Student: The target is an anti-sigma factor antagonist from Bacillota: MDNHIEIEKVHHLLIVHFYGEIDSVMAPVYRGQLSDLIDESEEDVIFDFEKTSFIDSSGIGLVLGRYNQLRFEHRTLILTGLNPVAYRLFELTGMFQIMPYYESIERLKEGTL

The starting binder is a nanobody: EVQLVESGGGLVQPGGSLRLSCAASGFKLSTYTMGWFRQAPGQEREFVALISFGGSLIDYSDSARGRFTISRDNAKNTVYLQMNSLKPEDTGVYFCAASSRRYSRKPESYIYWGQGTQVTVSS

This is the structural model for those sequences.
């Protein structure tokens, strides 16, 4: 399985699609890439995990770091597509208390078209 | 001497395909984000596609998404752009470029540039 991210822009949303595993190997790589992406952009950001097979505490740290980066610019980080195991991890670590979660990305894309 | 040399351009009918290559010499492209940009006469250079070092981040312009595929072969020190379903709007000079940034669509962030290869899509 190939671990990578793909970027999609839809109107005023910047969607990051995560593929494969997000662990202590990939999280630092994504941190640099996503930090640069966010610095260069102005849109609110969606992290789409529908194709993410695994995410651990390194991945939580990645997401929280990007949340803090976006917050300084008054931009929102939205989460979607978590499988049940990952969803539980995000729930237990309090991530949904500071970031919105939606089960369907399609409704968000329709609202911004 | 650092060089990027594009090849594979040419004249093609609408709906056709071309594969562009960009060979690097004087440096190893494996540590750079590689991008393709294009420029039509009288217009600014525009972003087409990028691939991070290692290949873990890929991004396309809206016009390229679904039709073009960027890839890299670090062993050959080469990056490619496979262009399918070509349209007259794709006509222009295509440039390969390298950036030390982990991500950027902005030409200003690219420090090495090729001389370009002409792509013409015309019936």
């Amino acid at each position: 399985m190939d671990n990578h991210i793909e970027i999609e822009k839809v109107h005023h949303l910047l969607i990051v699609h995560f593929y494969g595993e997000i662990d202590s190997v990939m999280a630092p790589v994504y941190r640099g890439q996503l930090s640069d992406l966010i610095d260069e952009s102005e849109e609110d950001v969606i992290f789409d995990f529908e194709k993410t097979s695994f995410i651990d505490s390194s991945g939580i740290g990645l997401v929280l770091g990007r949340y803090n980066q976006l917050r300084f610019e008054h931009r929102t980080l939205i989460l979607t597509g978590l499988n049940p195991v990952a969803y539980r991890l995000f729930e237990l670590t309090g991530m949904f208390q500071i970031m919105p979660y939606y089960e369907s990305i399609e409704r968000l894309k329709e609202g911004t078209l | 001497e650092v060089q990027l040399v594009e090849s594979g351009g040419g004249l093609v009918q609408p709906g056709g395909s071309l594969r562009l290559s960009c060979a690097a010499s004087g440096f190893k492209l494996s540590t750079y984000t590689m991008g393709w940009f294009r420029q039509a006469p009288g217009q600014e250079r525009e972003f087409v596609a990028l691939i991070s070092f290692g290949g873990s981040l890929i991004d396309y312009s809206d016009s390229a998404r679904g039709r073009f595929t960027i890839s890299r072969d670090n062993a050959k020190n080469t990056v490619y752009l496979q262009m399918n379903s070509l349209k007259p709007e794709d006509t222009g000079v295509y440039f390969c470029a390298a950036s030390s940034r982990r991500y950027s669509r902005k030409p200003e962030s690219y420090i090495y540039w090729g001389q370009g290869t002409q792509v013409t899509v015309s019936s």

Where do they meet?

Tutor: The structures and binding effects here all come from computation, not measurement. Numbering runs sequentially along each chain, without an antibody scheme. The binder's CDR2 loop lies along the target strand carrying I5 and I7 and reaches Q33 on a neighboring helix. CDR3 follows that helix past target G32, Q33, D36, L37 and E40.

Student: Round 1 changes the binder with R102P. That CDR3 arginine rests against target G32 and Q33, and its backbone hydrogen-bonds to D36. What happens?

Tutor: Predicted binding is improved, making this the running best. Proline touches all three target residues, while binder Y103 gains contact with Q33 and a backbone hydrogen bond to D36. Shedding the long, charged side chain may help the loop settle against the helix.

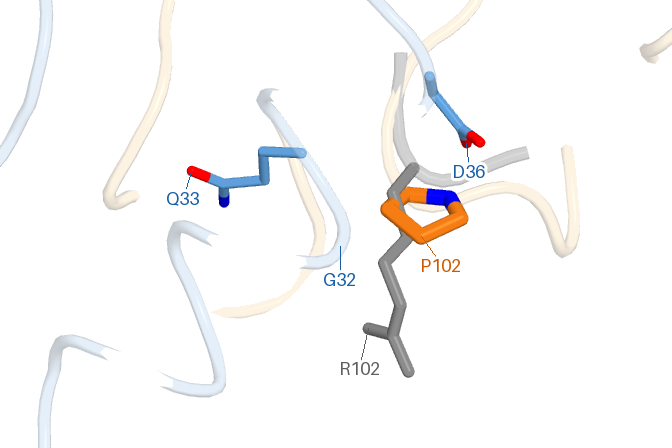
R102P beside target G32, Q33 and D36, with the old side chain gray, the new one orange and target residues blue. The close-ups each come from a single predicted structure, whose polar contacts are dashed; the text goes by what most predictions agree on, which may be fewer bonds.

Student: Round 2 pairs S52I with Y103R. The serine hydrogen-bonds to target Q33, and the tyrosine covers Q33, D36 and L37.

Tutor: The variant is predicted to bind far worse, with no reliable placement on the target. Isoleucine cannot make serine's side-chain hydrogen bond, and arginine puts charge near nonpolar target L37. Either could be responsible.

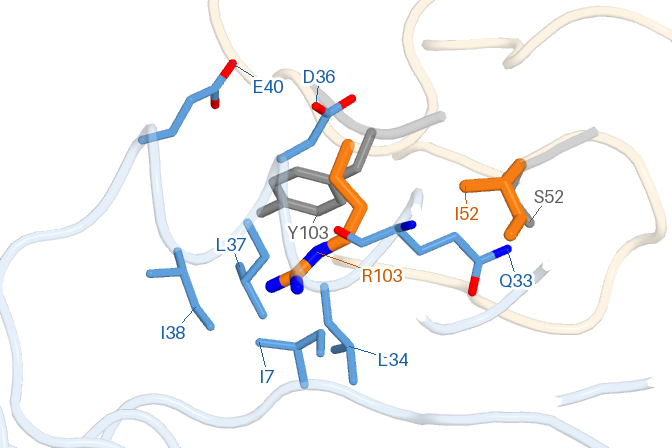
S52I and Y103R, overlaid on the earlier pose, near target Q33, D36 and L37.

Student: What about L57S in round 3? This CDR2 leucine sits against target I5, I7 and Q33.

Tutor: It is predicted to diminish binding sharply, and the bound arrangement becomes uncertain. Leucine bridges the target's strand and helix, and a small, polar serine probably leaves that partly hydrophobic space unfilled.

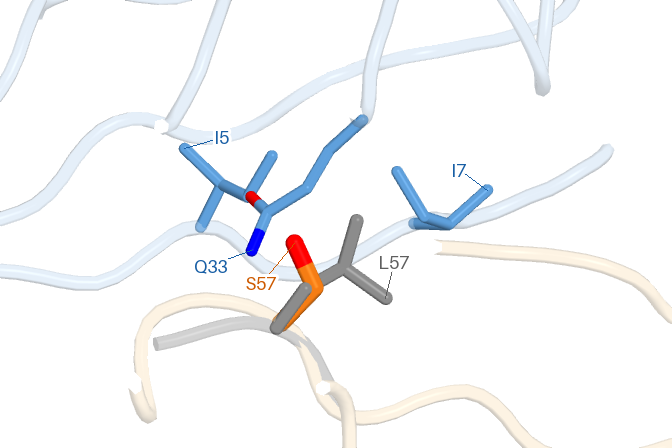
L57S, overlaid on the earlier pose, with target I5, I7 and Q33.

Student: Round 4 combines L57I, at that same leucine, with R101G, where arginine forms a salt bridge to target D36.

Tutor: Predicted binding is greatly reduced, and no dependable pose emerges. Isoleucine branches closer to the backbone and may fit poorly, while glycine removes the charge pair and could loosen CDR3. Their effects can't be separated here.

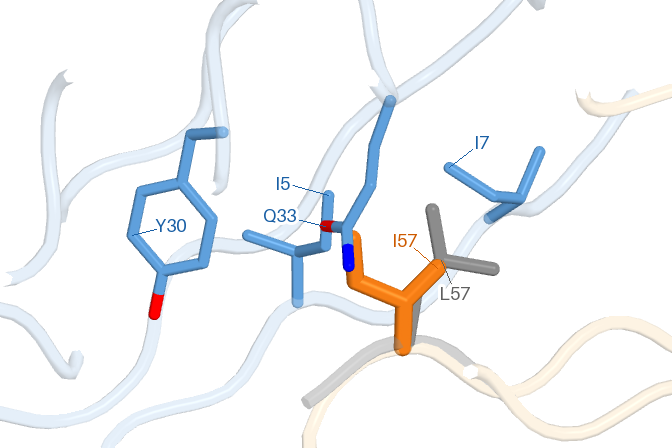
L57I, overlaid on the earlier pose, among target I5, I7, Y30 and Q33.

Student: Round 5 is S104T, at a CDR3 serine that hydrogen-bonds to target E40. Does it matter?

Tutor: Predicted binding is essentially unchanged, so the running best keeps serine. Threonine makes the same bond, suggesting that either hydroxyl can serve the target's carboxylate.

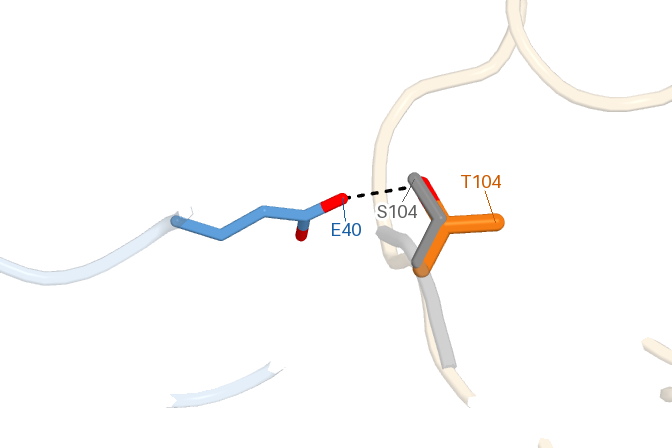
S104T next to target E40.

Student: And L29I in round 6? That CDR1 leucine has no consistent contact with the target.

Tutor: The variant is predicted to bind about as well, and the change isn't kept. Isoleucine also stays off the interface, which probably explains the indifference.

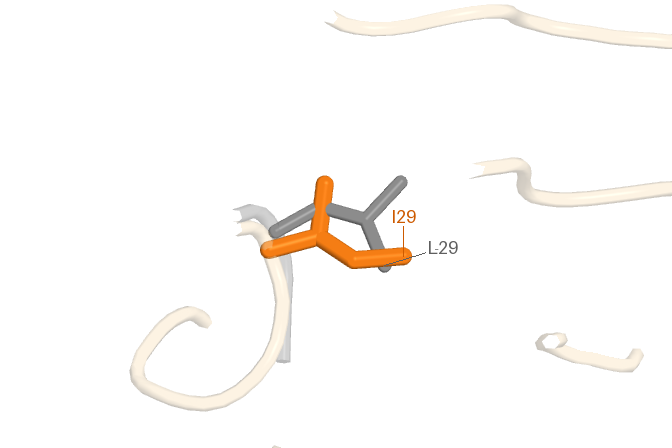
L29I, with no target residue near enough to show.

Student: Round 7 brings S56F and D59I, both in CDR2. The serine touches target H4, pairs backbones with I5 and hydrogen-bonds to Q33. The aspartate lies against target I7.

Tutor: The modelled interface deteriorates severely, leaving no trustworthy contacts to read. Phenylalanine lacks the hydroxyl and might crowd the strand pairing, though D59I could contribute too.

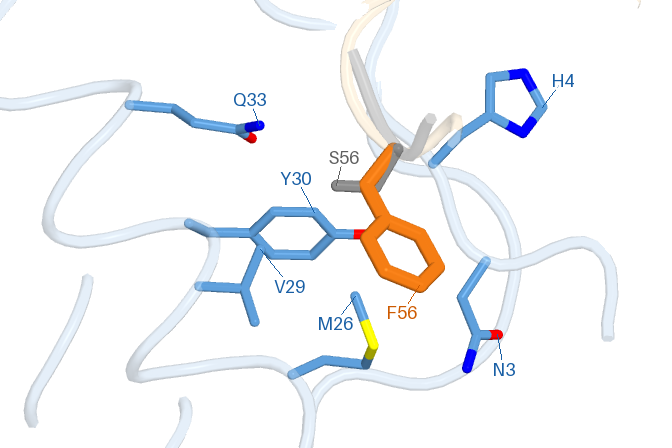
S56F near target H4, M26, V29, Y30 and Q33.

Student: In round 8, S109Y replaces a CDR3 serine that only grazes target E40. How does it fare?

Tutor: It is predicted to bind more weakly. The tyrosine likewise just brushes target E40, and binder Y103 gains a contact with that glutamate. These contacts don't explain the decline.

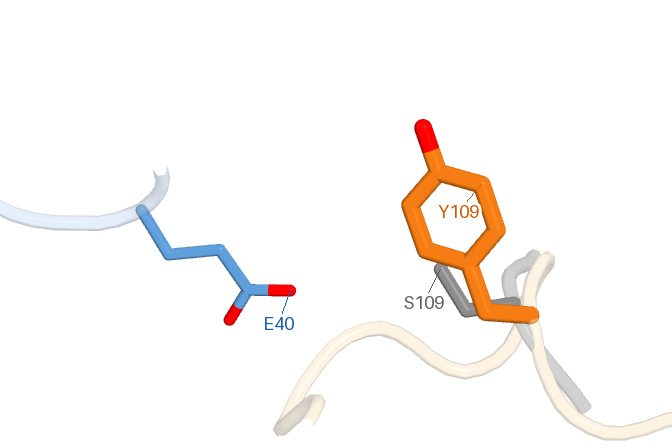
S109Y beside target E40.

Student: Round 9 is G54D, at a CDR2 glycine with no lasting target contact.

Tutor: This change is predicted to boost binding, and it joins R102P in the running best. Aspartate makes only glancing contact with target M26, V29 and Q33, too little to account for the gain. Replacing a flexible glycine may steady the loop.

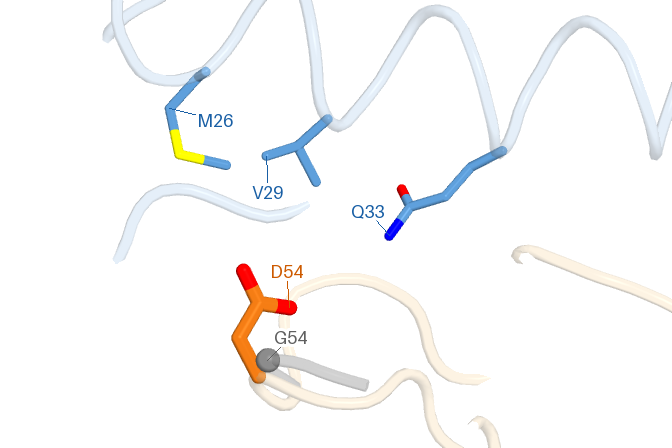
G54D with target M26, V29 and Q33.

Student: Round 10 makes R101D and K106R. The arginine has its salt bridge to target D36, and the lysine leans on E40.

Tutor: Predicted binding is reduced. Neither new residue holds a stable target contact. Binder S52 loses its bond to target Q33 and binder P102 leaves G32 and Q33, although binder I58 gains contact with target H4 and backbone bonds to I5 and I7. Losing a positive charge opposite the acidic helix may shift the binder toward the strand, but neither change is isolated.

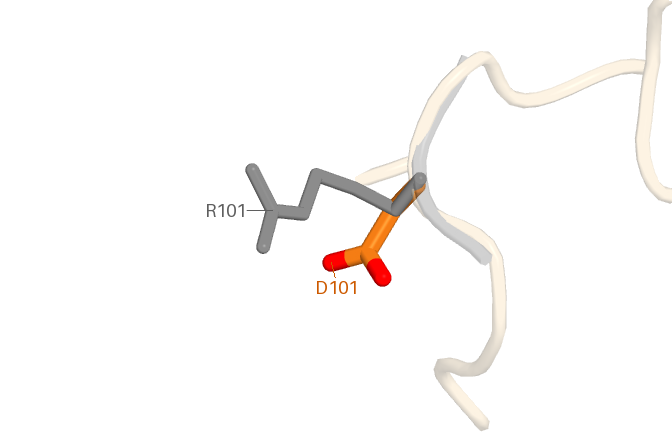
R101D, with the old binder overlaid on the new pose and no target residue near enough to show.

Student: What does L57W do in round 11? In the running best, that leucine contacts target I5 and Q33.

Tutor: The design is predicted to bind much more weakly, and its position on the target is unresolved. Tryptophan is hydrophobic but probably too bulky. Taken with serine, it suggests this spot selects for size and shape.

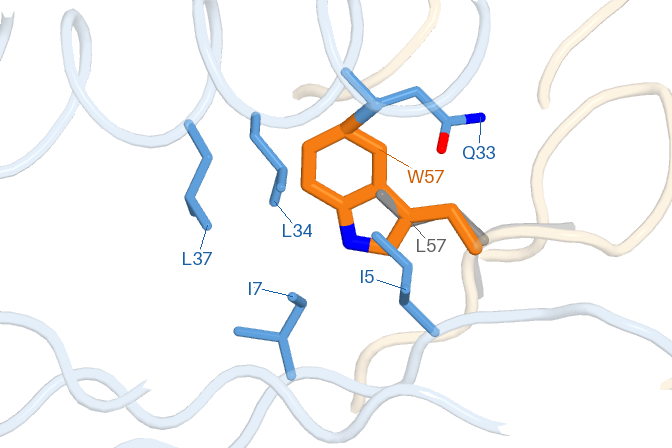
L57W among target I5, I7, Q33, L34 and L37.

Student: Round 12, P102R, restores the starting arginine where proline touches target G32, Q33 and D36.

Tutor: The modelled interface deteriorates markedly, so proline stays. Arginine again meets target G32 and Q33 and bonds to D36 through its backbone. The direction agrees with round 1, though the contacts don't explain why the gap is larger now.

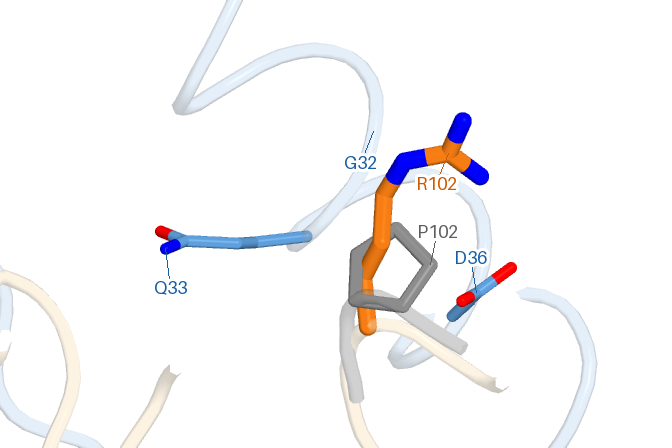
P102R beside target G32, Q33 and D36.

Student: Round 13 couples S56I with I58T. The serine engages target H4, I5 and Q33, while the isoleucine now only skims I5 and I7.

Tutor: Together they are predicted to diminish binding greatly, with no convincing bound pose. Losing serine's small polar side chain is a plausible cause, but this pair alone can't establish that.

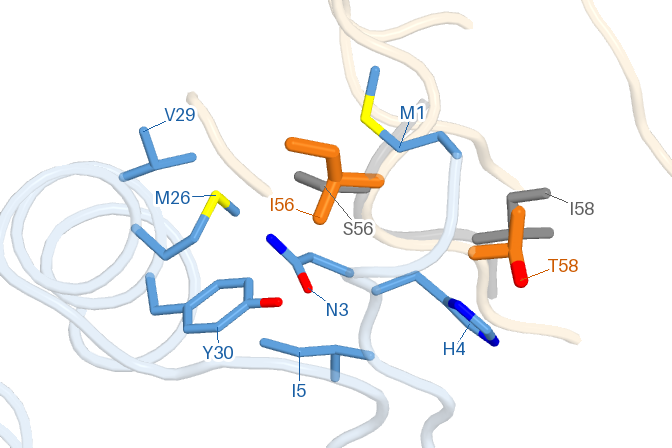
S56I and I58T near target N3, H4, I5 and Y30.

Student: Round 14 changes that serine alone, with S56V, at the same contacts to target H4, I5 and Q33.

Tutor: Predicted binding is steeply reduced, and again the binder can't be placed reliably. Even a modest nonpolar side chain seems unwelcome, perhaps because it cannot hydrogen-bond to target Q33 and its branching crowds the paired backbones.

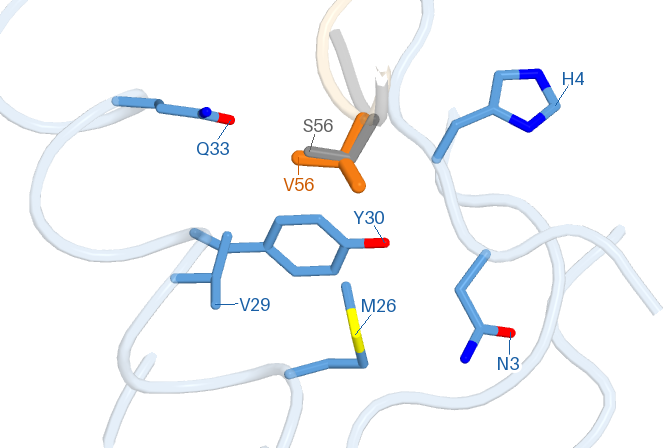
S56V near target H4, Y30 and Q33.

Student: Round 15 tries P102N, at the proline lying against target G32, Q33 and D36. What follows?

Tutor: Predicted binding is about the same, and proline remains in the running best. Asparagine touches target G32 and Q33 and makes a backbone bond to D36, just as arginine does. So the ring appears dispensable, and arginine's length or charge may be the liability.

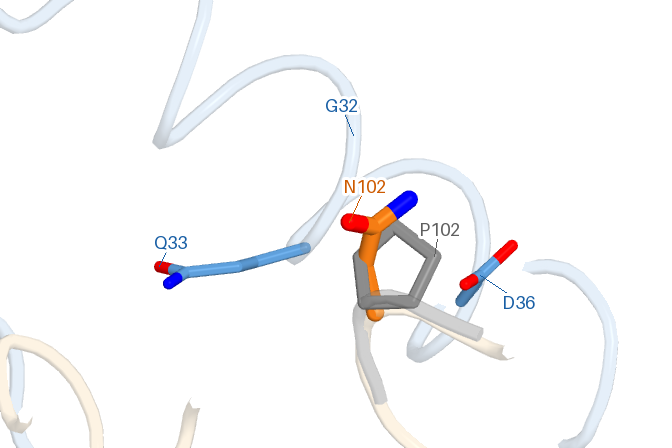
P102N with target G32, Q33 and D36.

Student: Round 16 joins F53P to Y103R. The CDR2 phenylalanine hardly reaches target V29. The tyrosine covers target Q33, D36 and L37, with a backbone bond to D36.

Tutor: This pair is predicted to bind far worse, without a credible pose. Both variants containing Y103R fare badly, which casts suspicion on it, but proline could also distort CDR2.

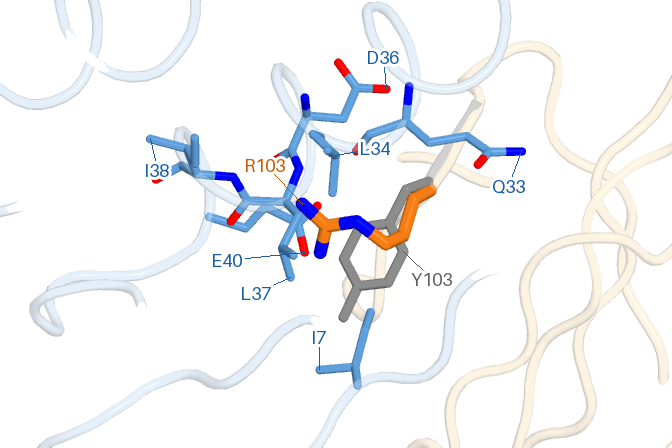
Y103R, overlaid on the earlier pose, near target Q33, D36, L37 and E40.

Student: Round 17 is S56I by itself, replacing the serine that meets target H4, I5 and Q33.

Tutor: It is predicted to bind far more weakly, and no clear pose forms. S56I is therefore enough for a large loss without I58T. Like valine and phenylalanine, isoleucine probably adds bulk where a small hydrogen-bonding group fits.

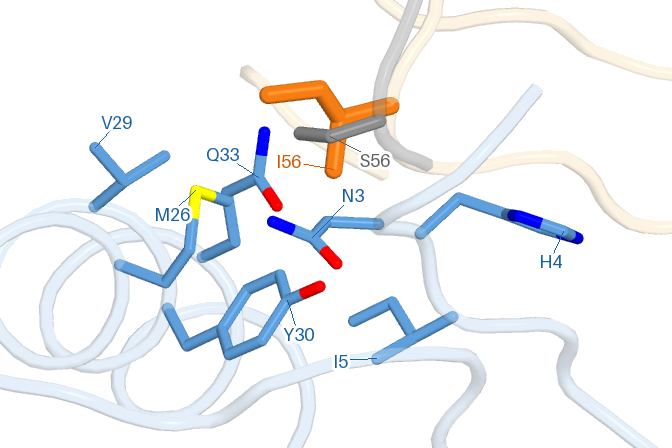
S56I among target H4, I5, Y30 and Q33.

Student: Round 18 combines F53S and S104T. The phenylalanine brushes target V29, and the serine hydrogen-bonds to E40.

Tutor: The modelled interface improves, and both changes are kept. Binder S53 has no persistent target contact, T104 retains the bond to target E40, and binder P102 loses contact with D36. None of that explains the gain. Since S104T alone is neutral in round 5, removing a little-used aromatic group may be what helps, but F53S is never tested alone.

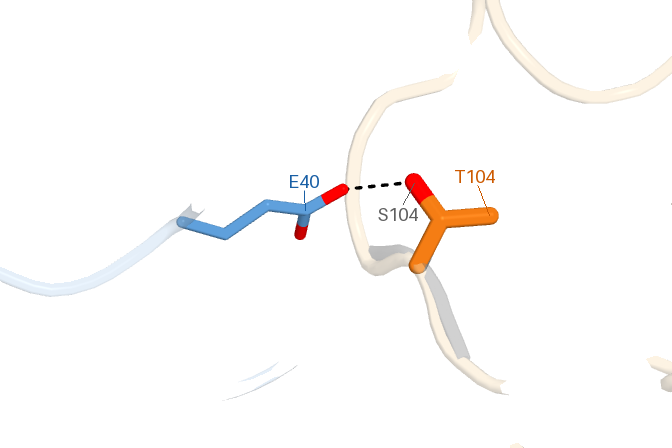
S104T beside target E40.

Student: Which design comes out best overall?

Tutor: The one carrying F53S, G54D, R102P and S104T. It is predicted to bind far more tightly than the start, with a confidently modelled interface. Its sequence is: EVQLVESGGGLVQPGGSLRLSCAASGFKLSTYTMGWFRQAPGQEREFVALISSDGSLIDYSDSARGRFTISRDNAKNTVYLQMNSLKPEDTGVYFCAASSRPYTRKPESYIYWGQGTQVTVSS

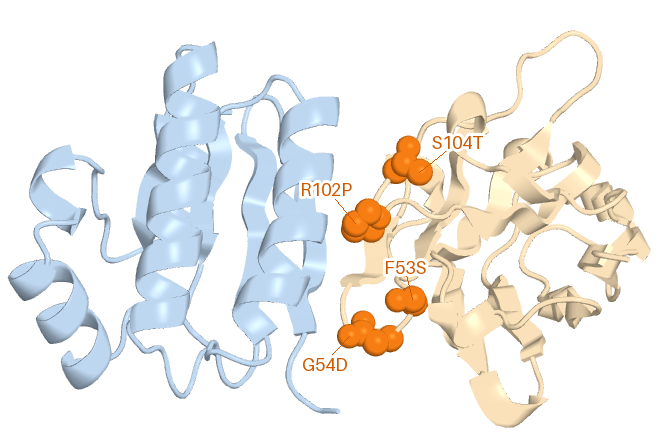
The whole final complex, with the target pale blue, the binder pale orange and side chains that differ from the start as orange spheres.

Student: So what does this target want from a binder?

Tutor: At the target's strand, the predictions favor a closely fitted CDR2. The clearest evidence is for small, polar S56, which bonds to target I5 and Q33, and medium-sized, hydrophobic L57, which lies against both. Binder S52 also bonds to target Q33, while binder D59 and framework R65 engage target I7, though these three aren't tested singly.

Along the helix, they favor CDR3 partners for the acidic side chains: positive R101 for target D36, and a hydroxyl at binder position 104, with K106 alongside, for target E40. Between them, the binder does well with compact proline or asparagine at 102 and aromatic Y103 over target L37. At the binder's rim, aspartate is preferred to glycine at 54, and 53 needs no aromatic ring.

The predictions argue against larger nonpolar residues at binder position 56, much smaller or larger ones at 57, arginine at 102 and tyrosine at 109. Replacing binder R101 or Y103 also looks risky, though that evidence comes only from paired changes.